# Changing a helical minibinder against a CI repressor domain protein

The starting design is a 69-residue minibinder with two helices, and it has no reliably predicted placement on its target, the bacteriophage CI repressor N-terminal domain-containing protein from Desulfolithobacter dissulfuricans. All structures and binding effects here are computed, not measured, and may be mistaken.

Target sequence: MTFEKIWERIKNETKINNFTELARVAKTTHQYVSRKKKANDFPIKWAYLVAKKYGLSTEWILTGKGPKRLDQQTTRESYENEFLELVDEWLTELTRKEPRRAEWFRYQFEDSFPGFKEWMKRREAQGQGEGDTNRNVA

Starting binder sequence: SEDEEESEELIELADEIFGRILDILASMIEAVEEAIEEGPSEELEAELARLRAKQRAAINAFVSFLESQ

Backbone model:
Amino acid sequence: MTFEKIWERIKNETKINNFTELARVAKTTHQYVSRKKKANDFPIKWAYLVAKKYGLSTEWILTGKGPKRLDQQTTRESYENEFLELVDEWLTELTRKEPRRAEWFRYQFEDSFPGFKEWMKRREAQGQGEGDTNRNVA
Amino acid sequence: SEDEEESEELIELADEIFGRILDILASMIEAVEEAIEEGPSEELEAELARLRAKQRAAINAFVSFLESQ
């Protein structure tokens, strides 16, 4: 998915027509929007804020798939722990089915977040471990 | 306050991590879609359905996290 595809869906379904208006809805600056466009990266938070304002599905804005309107979306509940469990479950399955892609993913993740490995060790020692990466030892 | 600053830093970090995960999922979905075009199979269709379900669940879970902030 590219920034341009998400941006086109937003322009077609909302009154947002320029980056100044997008920045206002996203609670950020025009400069930061321009940076993300150059990086070909559309933050999930921005898609959520646009979707919420205009009654659209965040999934549809991000992917072009699923129902376009919010009232056709699956009921949401708190997913704080489920979010981390989904990531772990998916990585476990990937390791079994496509070990080369799992190694690539681990490398990307550890390169970006070296404290994750320490957090995982803490979690195994206690059987549970959610929290800030900077505070998972306390 | 320090609590608000830590919460905002956590959200930014989670968005970056999750964004990378969604990019990987999107790449895997595209690869399976290309493989289906070359030769459909029940295994490939099942894999696509599982990847799409994980993508949807992950997006909804992160949205719920944002709403809890």
């Amino acid at each position: 998915m590219t920034f341009e595809k998400i941006w086109e869906r937003i322009k077609n379904e909302t009154k947002i027509n320029n980056f100044t208006e997008l920045a206002r809805v996203a609670k950020t600056t025009h400069q930061y929007v321009s940076r993300k466009k150059k990086a070909n990266d559309f933050p999930i938070k921005w898609a959520y804020l646009v979707a919420k304002k205009y009654g659209l599905s965040t999934e549809w804005i991000l992917t072009g798939k699923g129902p376009k309107r919010l009232d056709q979306q699956t009921t949401r509940e708190s997913y704080e722990n489920e979010f981390l469990e989904l990531v772990d479950e998916w990585l476990t399955e990937l390791t079994r089915k496509e070990p080369r892609r799992a190694e690539w993913f681990r490398y990307q993740f550890e390169d970006s977040f070296p404290g994750f490995k320490e957090w995982m060790k803490r979690r195994e020692a206690q059987g549970q471990g959610e929290g800030d990466t900077n505070r998972n030892v306390a | 306050s320090e609590d608000e600053e830590e919460s905002e830093e956590l959200i930014e970090l989670a968005d970056e991590i999750f964004g990378r995960i969604l990019d990987i999922l999107a790449s895997m979905i595209e690869a399976v879609e290309e493989a289906i075009e070359e030769g459909p199979s029940e295994e490939l269709e099942a894999e696509l359905a599982r990847l799409r379900a994980k993508q949807r669940a992950a997006i909804n879970a992160f949205v719920s996290f944002l709403e809890s902030q």

Each mutant is made from, and compared with, the best design so far, called the baseline. Changes always refer to the binder.

## 1. D15I + M28I

For binding to the target, D15I + M28I is predicted to be detrimental. Both changes put isoleucine in helix 1, replacing an acid and a flexible hydrophobic side chain. Neither design settles into a trustworthy position, so contacts cannot explain the decline. The starting design remains the baseline.

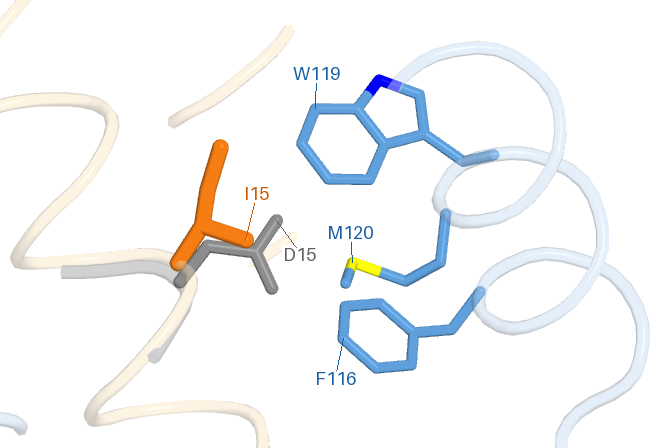
D15I near target Phe116, Trp119 and Met120, with the old binder laid onto the new pose; the old side chain is gray, the new one orange and target residues blue. Dashes in these pictures mark polar contacts in a single prediction; the discussion ignores those that don't recur across predictions.

## 2. S27P + S64A

Checked in silico, S27P + S64A looks like a downgrade. Again there is no dependable placement to inspect. Alanine generally suits a helix, whereas proline lacks a backbone amide hydrogen and may disrupt helix 1, though the two effects cannot be separated. Both changes are discarded.

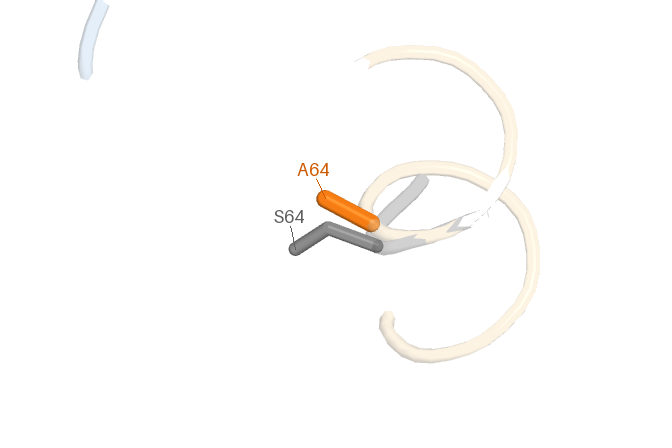
S64A, with the old binder laid onto the new pose and no target residue close enough to draw.

## 3. F18Y + E37A

Per the model, F18Y + E37A probably boosts affinity for the target. The binder now takes up a credible position, with its Tyr18 resting against target Phe83, while its Ala37 makes no lasting contact. Tyrosine keeps an aromatic ring and adds a hydroxyl, which could suit a partly exposed site, but either helix 1 change may be responsible. This mutant becomes the baseline.

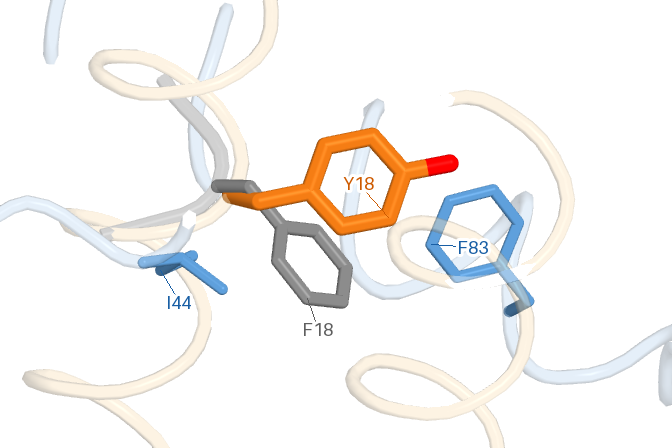
F18Y with target Ile44 and Phe83, the old binder laid onto the new pose.

## 4. M28Q

M28Q is a computed improvement on the baseline. This helix 1 position has no persistent contact with the target as either methionine or glutamine, so the contacts offer no explanation. A polar amide may simply suit the binder's surface better. The change is carried forward.

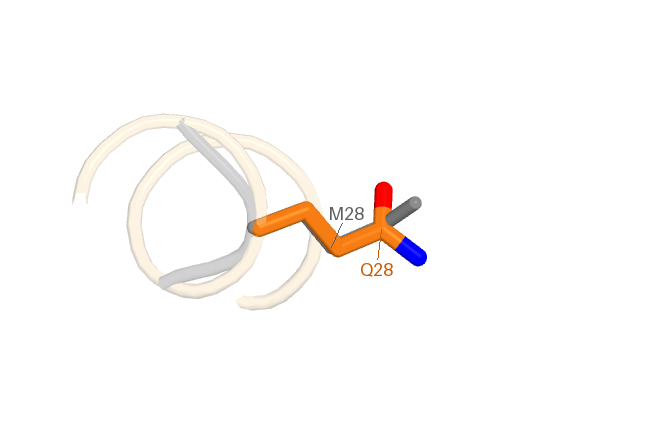
M28Q, with the old binder laid onto the new pose and no target residue near enough to show.

## 5. E12F + R52M

The E12F + R52M mutant is predicted to bind less strongly than the baseline. In helix 1, position 12 only grazes target Tyr32 before and after. In helix 2, binder Arg52 forms a salt bridge with target Glu59 and lies against target Lys65. Methionine preserves the packing but cannot pair with the acid, and the binder shifts. The lost bridge is a plausible cause, although the new phenylalanine may contribute. Neither change is kept.

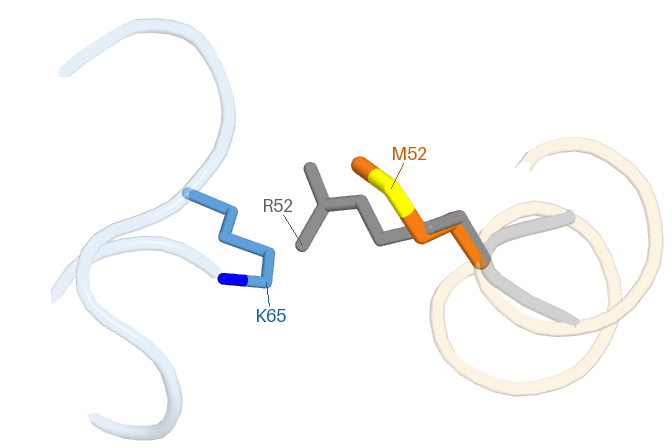
R52M beside target Lys65, with the old binder laid onto the new pose.

## 6. L48Y

With L48Y, modelled binding moves upward from the baseline. Binder Leu48, in helix 2, has no regular contact with the target, whereas the longer tyrosine just reaches target Lys65, and the binder repositions. An aromatic ring can lie along the hydrocarbon part of a lysine, but so light a touch may not account for the whole gain. The change joins the baseline.

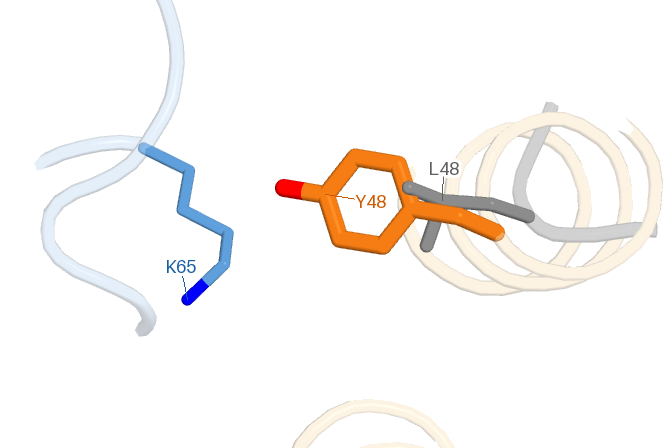
L48Y and target Lys65.

## 7. Q55R

For binding to the target, Q55R is predicted to be strongly detrimental. Both glutamine and arginine pack against target Thr63 from helix 2, so the local contact survives. However, the binder moves: its Glu33 loses a salt bridge with target Lys65, and its Arg52 loses both the bridge to target Glu59 and its packing against Lys65. A longer, positive side chain probably fits poorly among these charged pairs. Binder Gln55 stays.

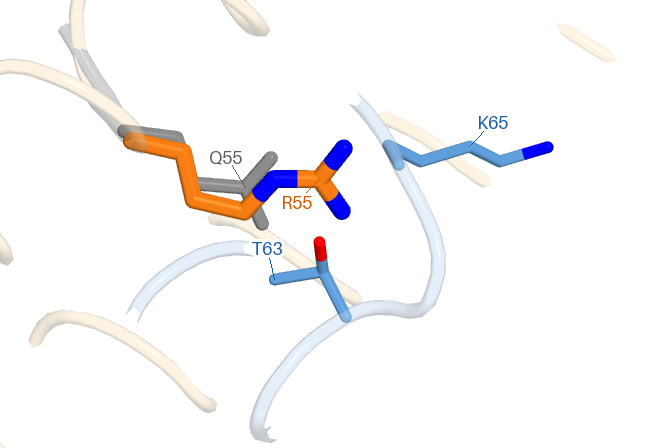
Q55R with target Thr63 and Lys65, the old binder laid onto the new pose.

## 8. L13E + D23N

In silico, L13E + D23N looks like an upgrade. Both sites are in helix 1. Position 13 stays clear of the target, and position 23 hydrogen-bonds to the backbone of target Met1 as either aspartate or asparagine. The contacts therefore leave the gain unexplained. Glutamate may suit an exposed site, and asparagine keeps the bond without a charge, but neither is tested alone. Both are carried forward.

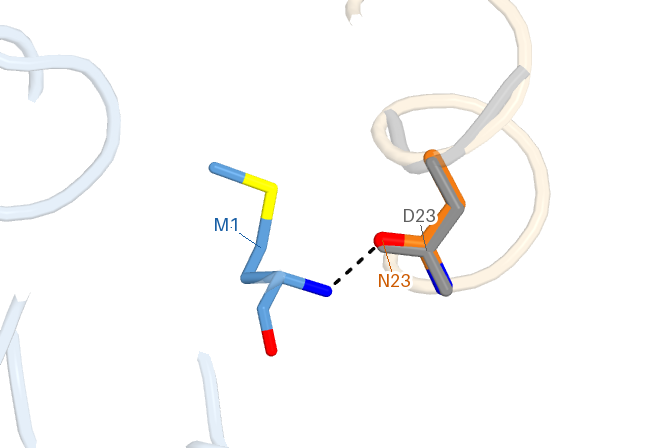
D23N and target Met1.

## 9. I59Y

Per the model, I59Y probably lowers affinity sharply. Binder Ile59, in helix 2, nestles against target Thr58, Glu59 and Leu62, all helical residues. With tyrosine in its place, the binder can no longer be positioned with confidence. The site appears to fit a compact hydrophobic side chain and to lack room for a long, rigid ring. The baseline is unchanged.

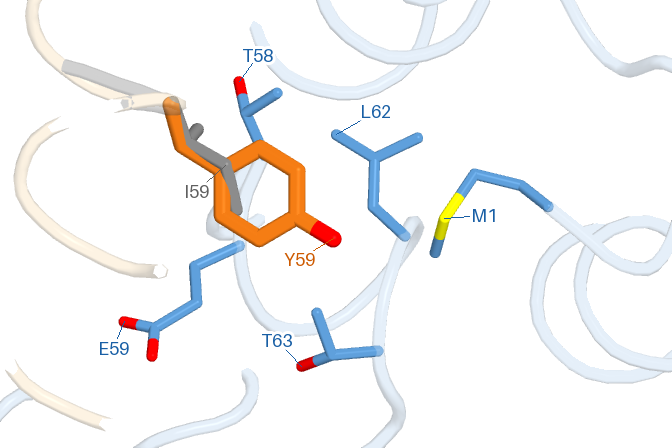
The I59Y mutant laid onto the earlier design's pose, with target Met1, Thr58, Glu59, Leu62 and Thr63.

## 10. A46R

A46R shows essentially no computed difference from the baseline. Neither alanine nor arginine at this helix 2 position engages the target consistently. The extra length and charge are presumably tolerated because they face solvent. The change is not adopted.

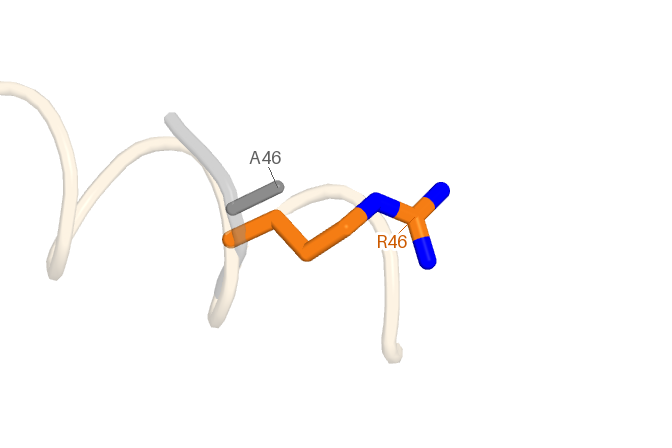
A46R, with no target residue within drawing distance.

## 11. Y18T + R52N

The Y18T + R52N mutant is expected to bind far less strongly than the baseline. In the baseline as it now sits, binder Tyr18 brushes target Ile44, while binder Arg52 pairs with target Glu59 and leans on Lys65. The mutant shortens both side chains and has no convincing placement. Asparagine lacks arginine's reach and charge, echoing the bridge lost with R52M, but removing the ring at position 18 may also matter. Both changes are dropped.

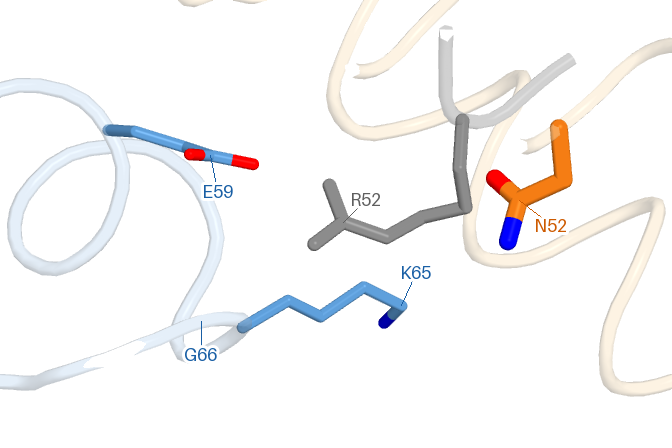
R52N, with the mutant laid onto the earlier design's pose near target Glu59, Lys65 and Gly66.

## 12. I59T + L66A

After I59T + L66A, modelled binding falls far below the baseline. Both changes trim hydrophobic side chains in helix 2. Binder Thr59 still meets target Thr58 and Glu59 but loses Leu62. Binder Ala66 keeps leucine's contact with target Tyr48 but loses Lys45.

The binder shifts, and its Asp15 no longer packs against target Pro43 and Ile44. New contacts do appear: binder Glu12 forms a salt bridge with target Lys45, binder Phe62 packs against that same lysine, and binder Tyr48 settles onto target Lys65. These apparently fail to compensate for the lost packing, though the cost of each change is unknown. The baseline stands.

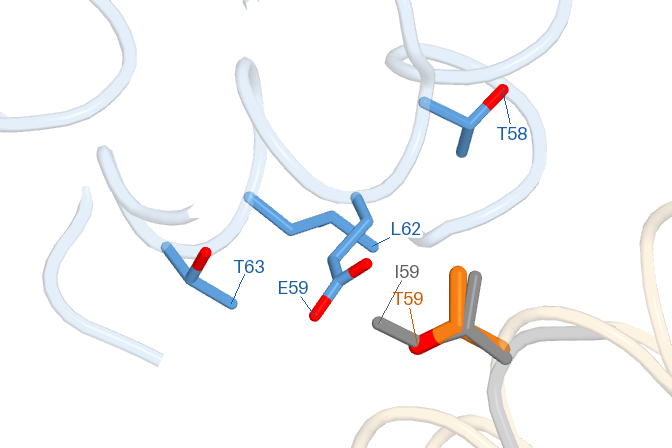
I59T with target Thr58, Glu59, Leu62 and Thr63.

## 13. A14E + A61T

For binding to the target, A14E + A61T is predicted to be beneficial. Position 14 in helix 1 and position 61 in helix 2 make no sustained target contact before or after. Both become more polar, which might affect the binder's own surface or helix packing, but the interface shows no reason for the gain. The pair enters the baseline.

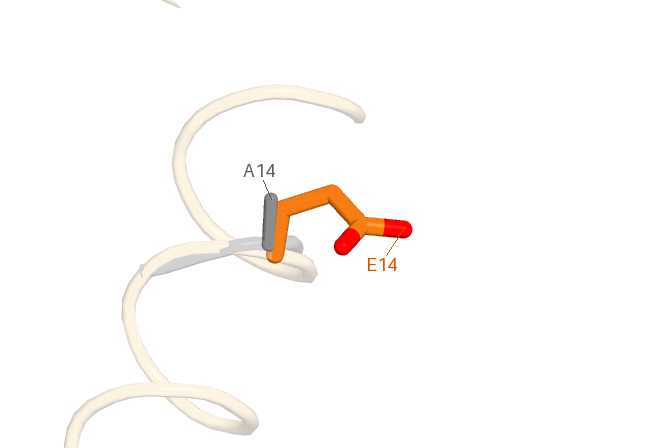
A14E, with no target residue close enough to appear.

## 14. Y18I

Checked in silico, Y18I looks like a downgrade. Binder Ile18 packs against target Ile44, which the tyrosine only skims, so closer contact does not guarantee a better design. Tyrosine may help shape the binder, or the branched isoleucine may sit less comfortably in helix 1; the contacts do not say. Tyrosine is retained.

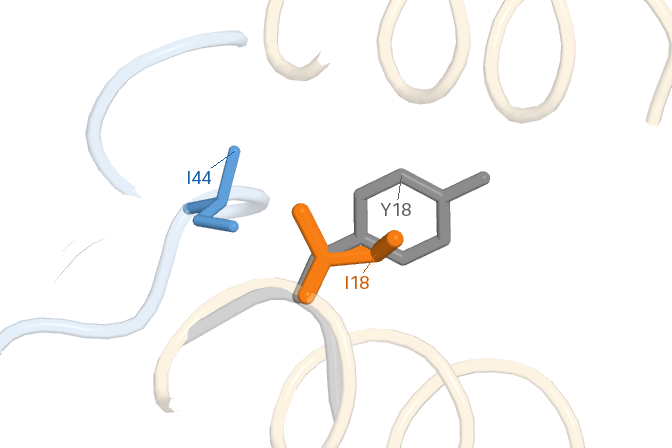
Y18I and target Ile44, with the old binder laid onto the new pose.

## 15. L22R + N23R

Per the model, L22R + N23R probably lowers affinity. In helix 1, binder Leu22 packs against target Met1 and Ile44, while Arg22 meets target Leu62 instead. Binder Arg23 trades the hydrogen bond to the Met1 backbone for a salt bridge with target Asp41. The new bridge seems insufficient to offset the lost contacts and a charge placed among hydrophobic residues. Neither change is kept.

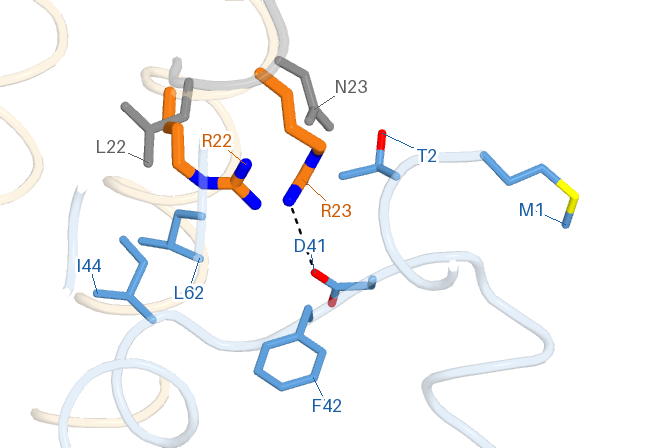
L22R + N23R with target Met1, Thr2, Asp41, Phe42, Ile44 and Leu62.

## 16. D15W

D15W is a large computed regression from the baseline. Binder Asp15, in helix 1, tucks against target Pro43 and Ile44 and hydrogen-bonds to the backbone of Ile44 and Lys45. With tryptophan, no reliable placement remains. A small carboxylate is well suited to accepting hydrogen bonds from backbone amides at the start of a helix, and a bulky indole cannot do this. Isoleucine cannot either, although D15I was tested only in a pair, before the binder had a settled position. Aspartate stays.

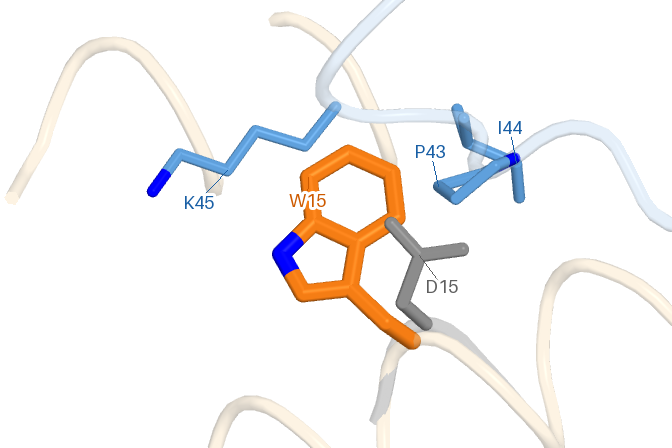
The D15W mutant laid onto the earlier design's pose, with target Pro43, Ile44 and Lys45.

## 17. R56K

The R56K mutant is predicted to bind about as strongly as the baseline. From helix 2, either side chain lies against target Glu59. Both offer a long hydrocarbon stem and a positive tip, which probably makes them interchangeable here. The baseline keeps arginine.

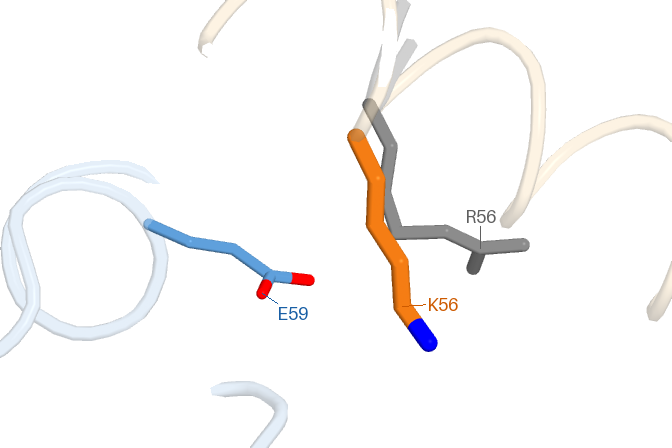
R56K and target Glu59.

## The resulting design

The best design is mutant 13, which carries L13E + A14E + F18Y + D23N + M28Q + E37A + L48Y + A61T. It is predicted to bind far better than the starting design, and its interface is modelled with confidence.

Final binder sequence: SEDEEESEELIEEEDEIYGRILNILASQIEAVEEAIAEGPSEELEAEYARLRAKQRAAINTFVSFLESQ

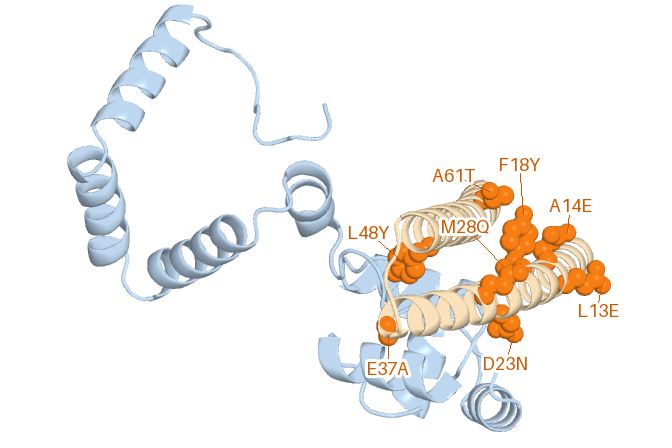
The whole final complex, with the target pale blue, the binder pale orange and side chains that differ from the start as orange spheres.

## What the predictions favor against this target

On helix 1, the predictions favor a small hydrogen-bond acceptor, Asp15, against the backbone of target Ile44 and Lys45. Beside it, hydrophobic binder Leu22 covers target Met1 and Ile44, and polar binder Asn23 bonds to the Met1 backbone. Tyrosine is preferred to isoleucine at binder position 18, despite its minimal contact.

On helix 2, they favor a close-fitting hydrophobic face. Binder Ile59 meets target Thr58, Glu59 and Leu62; binder Phe62 meets target Ile44; binder Val63 meets target Tyr48 and Thr58; and binder Leu66 meets target Lys45 and Tyr48. Binder Glu67 also lies against that tyrosine. Positions 62, 63 and 67 were never varied, so their preferences are untested.

Complementary charges complete the modelled interface, with binder Arg52 pairing with target Glu59 and binder Glu33 with target Lys65. Nearby, the binder does well with neutral Gln55 against target Thr63, tyrosine at position 48, and either arginine or lysine at position 56.

The predictions argue against large rings at binder positions 15 and 59 and against arginine at 55. Less directly, since the evidence comes from paired changes, they discourage removing the charge at 52, trimming 59 and 66, placing arginines at 22 and 23, or putting proline within helix 1. Several gains accompany more polar side chains away from the target, so those positions are worth exploring while the central contacts are preserved.